# Antibody Fv substitutions against a bacterial cupin domain-containing protein

Target, a bacterial cupin domain-containing protein (its residues carry no prefix): MDVKLKHLESIPAYRGPHAIEGIRFRPAGSALGVSAWGMNVLEIDAGCTHYPEHDHAGDGQEEVYVVLRGSARLRVGDHETELVEGDLVRVGPDTVRKILPGDRGVTVLALGGTPGKVFESSLG

Starting Fv (H: heavy chain, L: light chain, each numbered sequentially): VH: QVQLVQSGGGLVQPGGSLRVSCAASGFNFDDSLIDWVRQAPGKGFEWVGRSRSKSNDFTTEYAASVRGRFTISRHTSEDLLYLELNTVKTEDTAVYFCARGGGEVIDSQMSPNPDTIWGQGTMVTVSS VL: DIQMTQSPSSVSASVGDRVIITCRASQGVFKVLAWYQQKPGRAPRLLIYDASKLESGVPSRFSGRGSGTEFTLTINSLQPEDFATYYCQQEWYSDYTFGGGTKVEIK

Predicted structure:
């Protein structure tokens, strides 16, 4: 049967060298077997400022962030936008962004794909 | 162009010290995690240690086999990474590689960036 | 302390053959597994990342699959330039570990 169900907290957090202190990265897309887009969950502890400022200019990927729990501020240049539980925000590939957790931290679902492209299969 | 160019190495006696270096060009050094990996003659690979990126305050990590004997230092103004081998043993004889892993795991992407780059390798021989 | 076990340790094959290399992890590593090709005297070359994704410039005759503890690298039509040693590497845990290698020899 091609139905996969996962509890968020049952998905192991990434523990490899790129893991960031104060952040749990849970590979939700991989755990569910999603092949058509990128999808992961980030848990950022309160007070953690280590989430990298970054863009997607190199790969052209747009990102949507959904606040599942807690709150955050999205920083773009000199602007900070408050995100609360239930907010969805799209950030374009060329926009440099940083997520800062609120006082109780934040849990974010991140979704990504490249505009105008089918998510690439590994078949040759 | 994006590359890692290694230098140093050579012959050292057991208990001695030496330094190998890894020069980065063509990419943002501060944003990159750099590993040291070694390959003994005719053998497979063993991870040695790393300097993590700015996102992790450039902290270092070491394999148990070298912890306390090897030191990794990052010289960001010169885009240089050093591996200092101290109190060396004959089992430290290997070709030492520096390698840049892919990008950080930060949003909808899980895997490291496929831009993995390896230096050309530097031979270290520990022999009396 | 994740042990990676590769099999076979070597294989002799003819041009055009299908070669399958297996990598087994002592604990689950999800899909965070890479395959490398190494020719004598050279640095390793990344072929496959995230268990199944082809690195840029790698011929499509290479493919990878698996998750958890069992992984395979397949060369669908062996070419003379594929003579090399192949290594798997887990990247799920920060103490990177590598398989012992598989030497592919052309008959």
């Amino acid at each position: 049967m091609d139905v996969k169900l996962k509890h968020l907290e049952s998905i192991p957090a990434y523990r490899g060298p790129h893991a960031i202190e104060g952040i749990r990265f849970r590979p939700a897309g991989s755990a569910l077997g999603v092949s058509a887009w990128g999808m992961n969950v980030l848990e950022i502890d309160a007070g953690c400022t280590h989430y990298p400022e970054h863009d997607h200019a190199g790969d052209g990927q747009e990102e949507v962030y959904v606040v599942l729990r807690g709150s955050a501020r999205l920083r773009v240049g000199d602007h900070e936008t408050e995100l609360v539980e239930g907010d969805l925000v799209r950030v374009g590939p060329d926009t440099v962004r940083k997520i800062l957790p609120g006082d109780r931290g934040v849990t974010v679902l991140a979704l990504g794909g490249t505009p105008g492209k089918v998510f690439e299969s590994s078949l040759g | 162009q994006v590359q890692l160019v290694q230098s140093g190495g050579g012959l050292v006696q057991p208990g001695g010290s030496l330094r190998v270096s890894c020069a980065a060009s063509g990419f943002n050094f501060d944003d990159s995690l750099i590993d040291w990996v070694r390959q003994a003659p005719g053998k497979g690979f063993e991870w040695v240690g790393r300097s993590r990126s700015k996102s992790n305050d450039f902290t270092t990590e070491y394999a148990a086999s070298v912890r306390g004997r090897f030191t990794i230092s990052r010289h960001t103004s010169e885009d240089l990474l050093y591996l200092e081998l101290n109190t060396v043993k004959t089992e430290d004889t290997a070709v030492y590689f520096c390698a840049r892993g892919g990008g950080e795991v930060i949003d909808s992407q899980m895997s490291p960036n496929p831009d993995t780059i390896w230096g050309q390798g530097t031979m270290v021989t520990v022999s009396s | 302390d994740i042990q990676m076990t590769q099999s076979p340790s070597s294989v002799s094959a003819s041009v055009g053959d299908r070669v399958i290399i297996t990598c087994r992890a002592s604990q689950g590593v999800f899909k965070v597994l890479a395959w490398y090709q190494q020719k004598p005297g050279r640095a390793p070359r990344l072929l496959i990342y995230d268990a199944s994704k082809l690195e840029s410039g790698v011929p499509s005759r290479f493919s990878g699959r698996g998750s958890g503890t069992e992984f395979t690298l397949t060369i669908n039509s062996l070419q003379p330039e594929d003579f090399a040693t192949y290594y798997c590497q887990q990247e799920w845990y920060s103490d990177y570990t590598f398989g012992g290698g598989t030497k592919v020899e052309i008959k």

Every structure and every effect on binding described here comes from computation, not from experiment.

## H:N56D

H:Asn56 in CDR-H2 hydrogen-bonds to the backbone of Ala19. With H:N56D, the predicted affinity for the target stays about where it was. The aspartate finds no lasting partner, while L:Lys31 gains bonds to Ser30 and Val34. The original bond appears dispensable, and the parent sequence is kept.

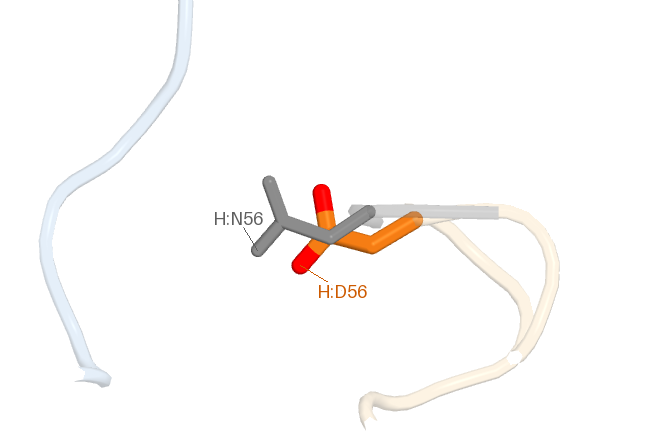
H:N56D with the old binder overlaid on the new pose, the old side chain gray and the new orange; target residues, blue in close-ups, are too distant to be drawn. Dashes in these pictures mark polar contacts in a single prediction; only those that persist from model to model count as bonds in the text.

## H:D107H

H:Asp107 in CDR-H3 hydrogen-bonds to Asn40, His54, His56 and Tyr65, close to the like-charged Glu63. The modelled grip of this mutant neither tightens nor loosens appreciably. Histidine keeps the backbone bond to Asn40 and rests against Leu42 and His54. Relief of repulsion may offset the lost bonds. The parent sequence stays.

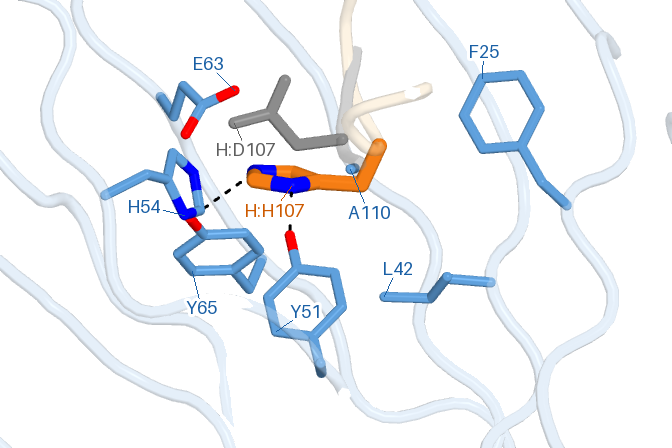
H:D107H among Leu42, His54, Glu63 and Tyr65.

## H:G102F/H:D107E/L:Y96L

H:Gly102 grazes His18, H:Asp107 holds its polar network, and L:Tyr96 in CDR-L3 lies against Pro17. Predicted binding moves in neither direction. The phenylalanine makes no stable contact, the glutamate bonds only to Tyr51, and the leucine still meets Pro17. The contacts do not explain why losing the network costs so little. None is retained.

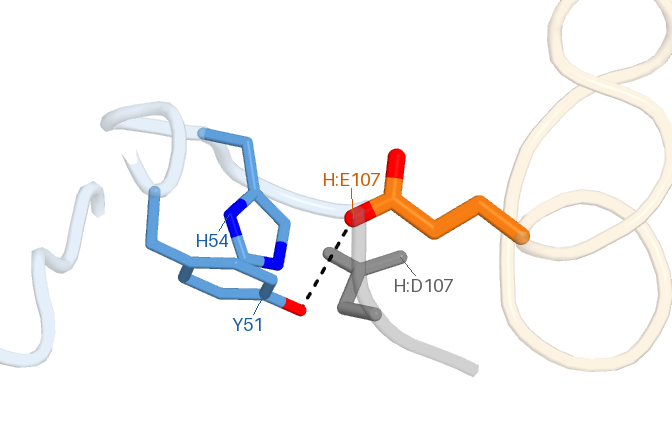
H:D107E near Tyr51 and His54, with the old binder overlaid on the new pose.

## H:I106S

H:Ile106 in CDR-H3 lies against Tyr51, Pro52 and His54, with a backbone bond to Tyr51. With H:I106S, computed affinity is essentially unchanged. Serine keeps the bond and gives up the packing, which seems expendable in this background. The parent sequence is unchanged.

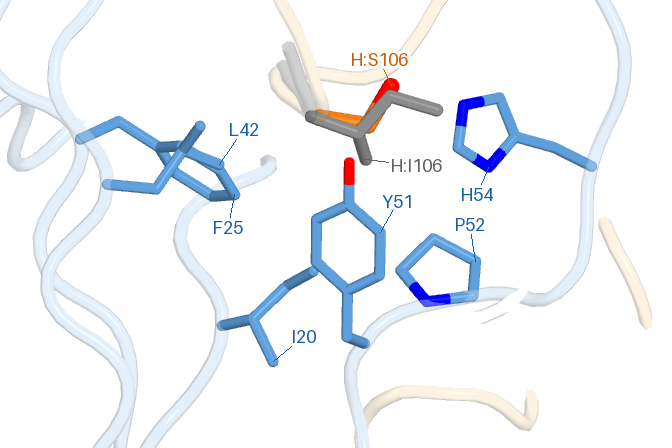
H:I106S beside Tyr51, Pro52 and His54.

## H:R50H/H:I106S/H:S108Y

H:Arg50 in CDR-H2 touches Pro17, and H:Ile106 sits by Tyr51. H:Ser108 in CDR-H3 nestles against Gly38, Ala110 and Leu111, bonding to Asn40, Gln61, Glu63 and Gly112. This mutant's predicted grip loosens, and it is discarded.

Histidine preserves the Pro17 contact, but H:Ser106 only brushes the target, and H:Tyr108 lies against His56 and Gln61 without any of the former bonds. Tyrosine is probably too large for the serine's niche, though its effect is not isolated.

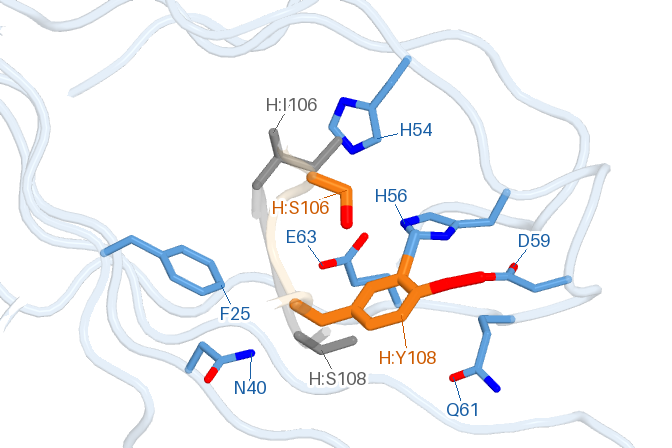
H:S108Y/H:I106S near Asn40, His56, Gln61 and Glu63.

## H:G101E

H:Gly101 in CDR-H3 makes only glancing contact with His18. For H:G101E, the direction of predicted binding is upward. Glutamate hydrogen-bonds to His18, so the gain plausibly comes from placing an acceptor where there was no side chain. This mutant becomes the parent sequence.

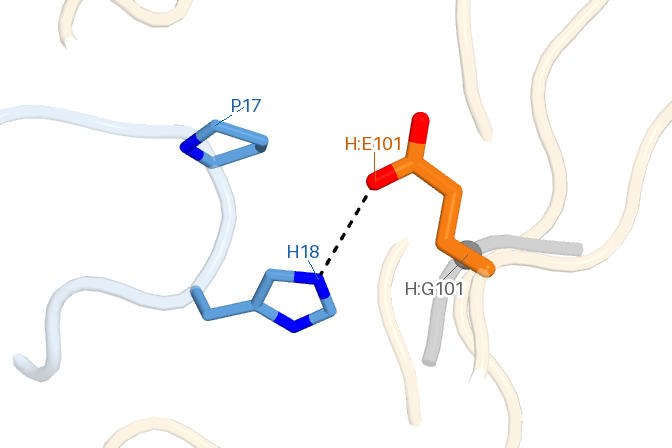
H:G101E next to Pro17 and His18.

## H:Q109R/L:E91D

H:Gln109 in CDR-H3 now hydrogen-bonds to Asp59, while L:Glu91 in CDR-L3 skims Tyr14, Gly16 and Pro17. With both substitutions, predicted affinity rises.

Arginine forms a salt bridge with Asp59 and lies along Gln61. The shorter L:Asp91 settles against Pro17, as does H:Glu101. Charge pairing is an attractive explanation, but this mutant cannot separate the two substitutions. Both enter the parent sequence.

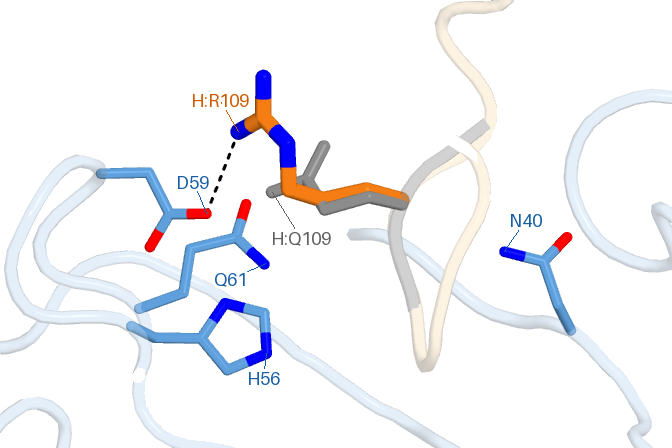
H:Q109R with Asn40, His56, Asp59 and Gln61.

## H:S53R

H:Ser53 in CDR-H2 has no persistent contact with the target. The modelled grip of H:S53R is about that of the parent sequence, which is kept. Arginine reaches His18 with a hydrogen bond, but the cost of ordering a long, flexible side chain may cancel the benefit.

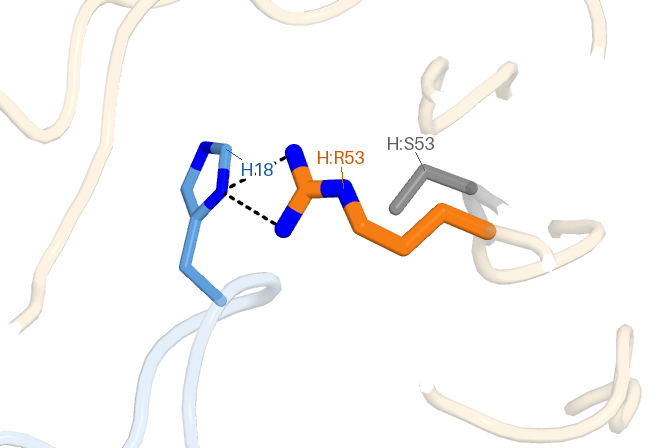
H:S53R and His18.

## H:E104R/H:D107S

H:Glu104 in CDR-H3 sits near the like-charged Asp59, and the H:Asp107 network now includes Tyr51. Predicted binding heads sharply downward, and the pair is dropped.

Arginine bonds to His56 and the Asp55 backbone, while serine bonds to Asn40, Tyr51, His54, His56 and Glu63. With both repulsions removed and many bonds present, the contacts do not account for the loss.

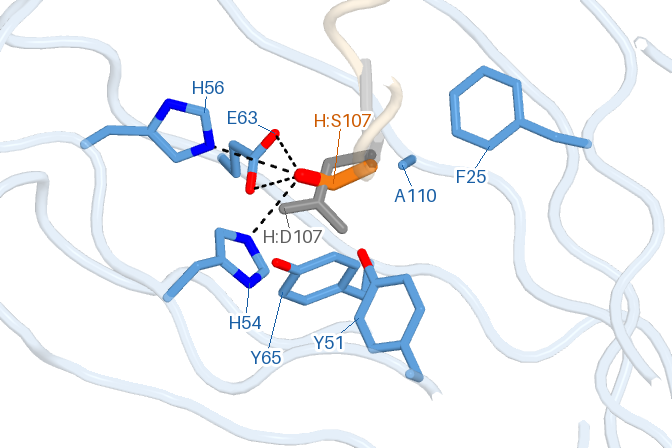
H:D107S among Tyr51, His54, His56, Glu63 and Tyr65.

## H:I106L/H:R109S

H:Ile106 rests on Tyr51 and Pro52, and H:Arg109 pairs with Asp59. With this double substitution, computed affinity falls steeply. Leucine touches Pro52 and His54 and bonds to Tyr51 through its backbone, while serine bonds only to Gln61. The missing salt bridge likely contributes, though leucine may share the blame. Neither is kept.

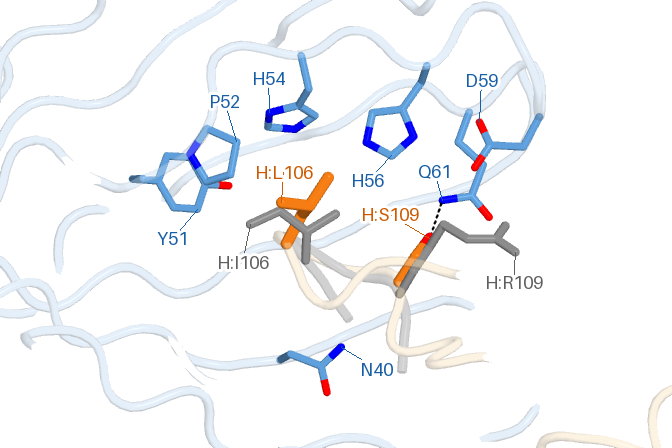
H:I106L/H:R109S near Tyr51, Pro52, His54, Asp59 and Gln61.

## H:R109G

This time only H:Arg109, the partner of Asp59 and Gln61, is replaced. The mutant's predicted grip loosens. Glycine just brushes Phe25 and Asn40, and neighbouring H:Ser108 loses its bond to Gln61. This isolates a contribution from arginine, probably through its charge and reach, and it stays in the parent sequence.

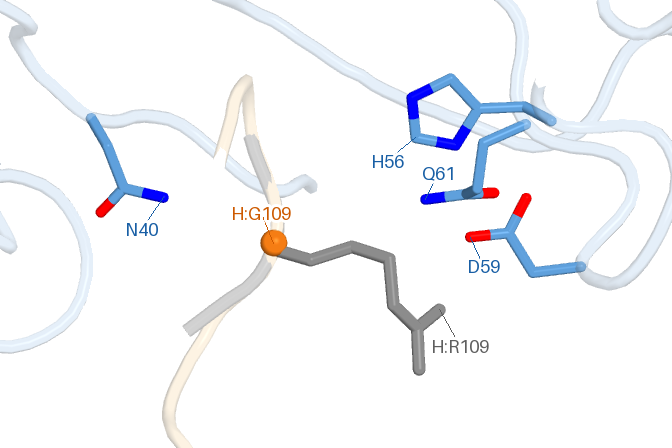
H:R109G with Asn40, His56, Asp59 and Gln61.

## H:R50Y/H:R52I/H:N56T

In CDR-H2, H:Arg50 touches Pro17, H:Arg52 bonds to the Ala19 backbone, and H:Asn56 now grazes Ile20. The computed effect on binding is strongly downward, so the parent sequence stands.

Tyrosine still meets Pro17, but isoleucine hardly reaches it and threonine has no stable partner. The Ala19 bond disappears, as does a backbone bond from H:Gly102 to His18. Losing the arginine donor at H:52 may weaken the hold on this target loop, although it is not tested alone.

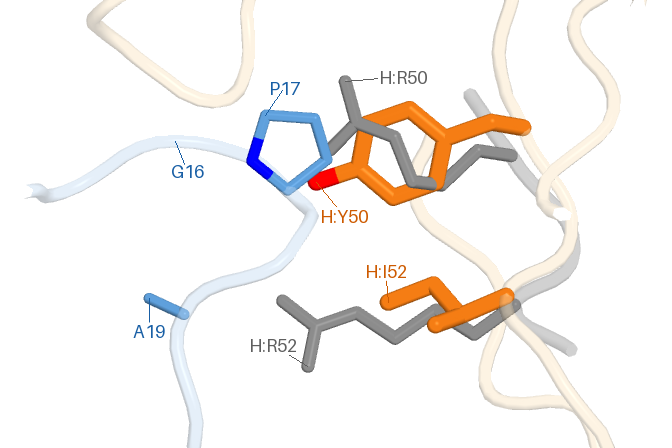
H:R52I/H:R50Y beside Gly16, Pro17 and Ala19.

## H:L33F/L:Y93H/L:S94L

H:Leu33 in CDR-H1 covers Pro17 and His18. In CDR-L3, L:Tyr93 lies against Arg15 and L:Ser94 bonds to it backbone to backbone. With these substitutions, predicted affinity falls.

Phenylalanine and leucine preserve their predecessors' contacts, whereas histidine only skims Arg15, Gly16 and Pro17. Weaker packing on Arg15 is one possible cause, and crowding by the larger side chains is another. The mutant is set aside.

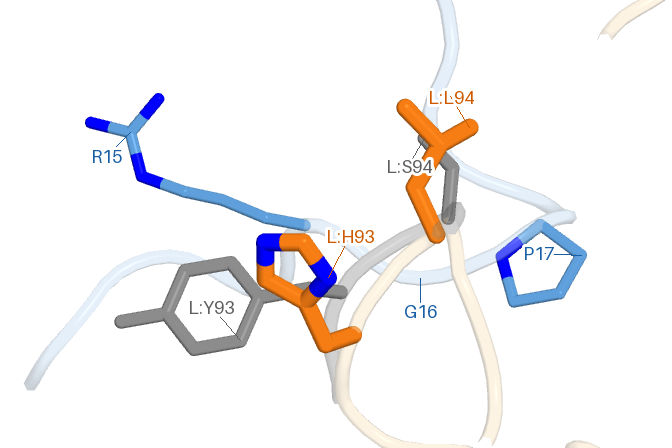
L:S94L/L:Y93H along Arg15, Gly16 and Pro17.

## H:I106T

H:Ile106 contacts Tyr51 and Pro52 in the parent sequence. The modelled grip of H:I106T loosens greatly, and the mutant is not kept. Threonine exchanges that packing for contact with His54 and a backbone bond to Tyr51. Since serine is tolerated in the starting design, lost bulk alone is a poor explanation, and the surrounding sequence may matter.

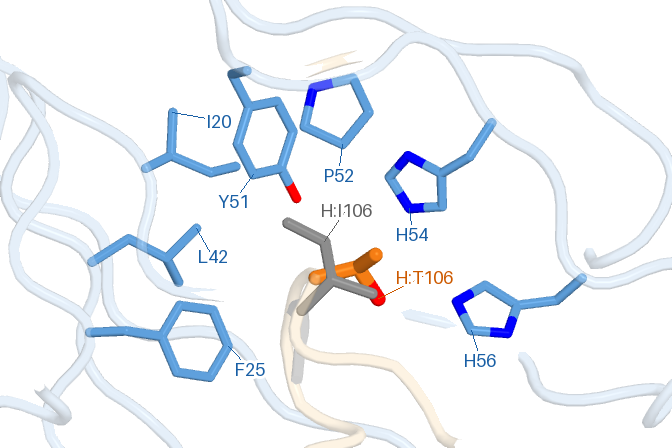
H:I106T beside Tyr51, Pro52 and His54.

## H:V105I/H:I106T/H:M110F

In CDR-H3, H:Val105 touches Tyr14, His18 and Phe25, H:Ile106 touches Tyr51 and Pro52, and H:Met110 touches Phe25 and Pro27. Predicted binding moves upward, and all three substitutions enter the parent sequence.

H:Ile105 keeps the valine's partners, H:Thr106 meets His54, and H:Phe110 spans Tyr14, Phe25 and Pro27. H:Asp107 also packs closer to His54 and His56. Because threonine alone is unfavourable, the gain seems to need one or both of the larger hydrophobic residues, perhaps to cover the aromatic patch more fully.

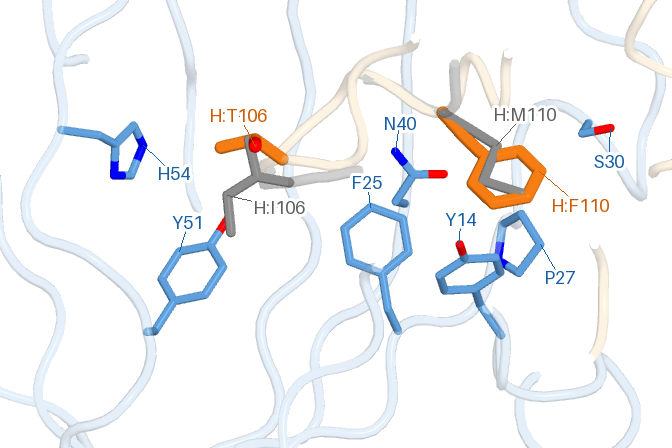
H:M110F/H:I106T near Tyr14, Phe25, Pro27, Tyr51 and His54.

## H:L33V

H:Leu33 lies over Pro17 and His18. With H:L33V, computed affinity holds roughly level. Valine reaches both residues, suggesting that a smaller aliphatic side chain suffices, and contacts elsewhere are both gained and lost. The parent sequence keeps leucine.

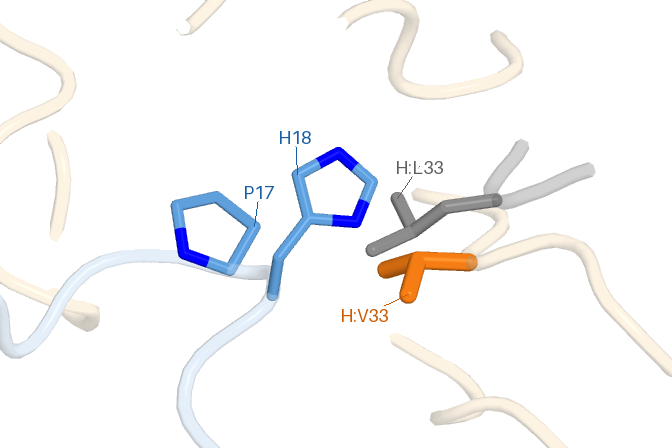
H:L33V against Pro17 and His18.

## H:T106W/H:F110V/L:Y93E

H:Thr106 touches His54, H:Phe110 covers Tyr14, Phe25 and Pro27, and L:Tyr93 lies against Arg15. This mutant's predicted grip loosens markedly, and it is discarded.

Tryptophan spreads across Tyr14, His18, Tyr51 and Pro52, while H:Asp107 loses its bonds to Tyr51. Valine keeps Phe25 but trades Tyr14 and Pro27 for Ser122 and Leu123. Glutamate forms no salt bridge with Arg15. A rearranged CDR-H3 and the loss of two well-placed rings could each contribute.

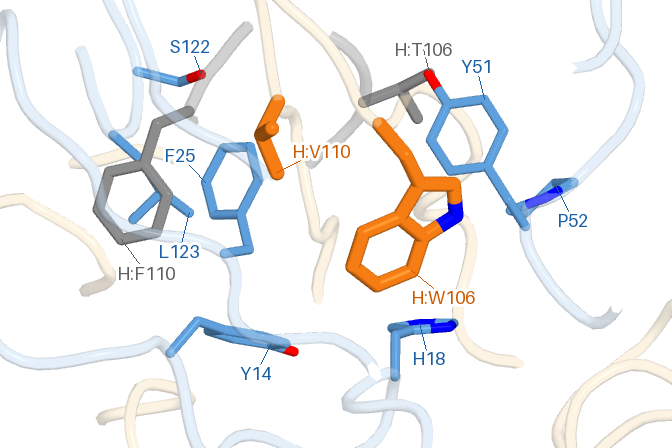
H:T106W/H:F110V among Tyr14, His18, Phe25, Tyr51 and Leu123.

## Final sequence and target preferences

The best design overall carries H:G101E/H:V105I/H:I106T/H:Q109R/H:M110F/L:E91D. It is predicted to bind far better than the start, with a confidently modelled interface.

Final Fv: VH: QVQLVQSGGGLVQPGGSLRVSCAASGFNFDDSLIDWVRQAPGKGFEWVGRSRSKSNDFTTEYAASVRGRFTISRHTSEDLLYLELNTVKTEDTAVYFCAREGGEITDSRFSPNPDTIWGQGTMVTVSS VL: DIQMTQSPSSVSASVGDRVIITCRASQGVFKVLAWYQQKPGRAPRLLIYDASKLESGVPSRFSGRGSGTEFTLTINSLQPEDFATYYCQQDWYSDYTFGGGTKVEIK

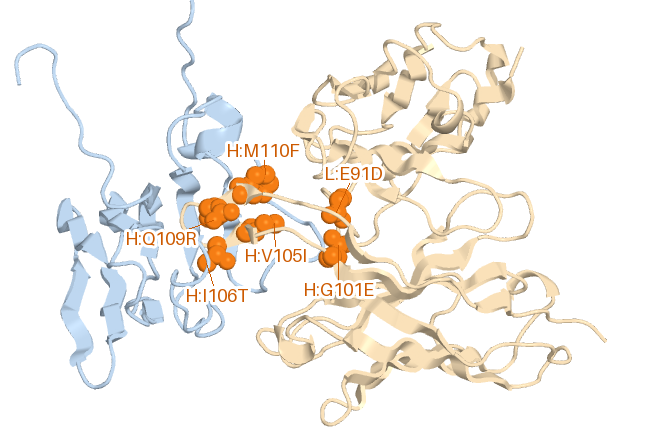
The final complex, with the target pale blue, the binder pale orange and the side chains that differ from the start as orange spheres.

The predictions favor a CDR-H3 that combines hydrophobic cover with well-placed polar groups. Tyr14, Phe25 and Pro27 suit large nonpolar partners, here H:Ile105 and H:Phe110. Asp59 suits a long cation at H:109, and the small H:Ser108 fits the niche by Asn40, Glu63 and Gly112. H:Asp107 bonds extensively around His54 and His56, yet histidine or glutamate is tolerated in the starting background.

Along the target loop from Pro12 to Ala19, the models favor glutamate at H:101, which first bonds to His18 and finally rests on Pro17. They also retain the H:Arg52 donor, a leucine or valine at H:33, and L:Tyr93 against Arg15. L:Phe30 and L:Trp92 supply further aromatic packing but are never varied.

The predictions argue against removing H:Arg109. More tentatively, since the evidence comes from combined substitutions, they disfavor bulk at H:108, a small side chain at H:110, replacing H:Arg52 or L:Tyr93, and the H:E104R/H:D107S pair. Position H:106 is best judged with its neighbours, as threonine is favored only in the company of H:Ile105 and H:Phe110.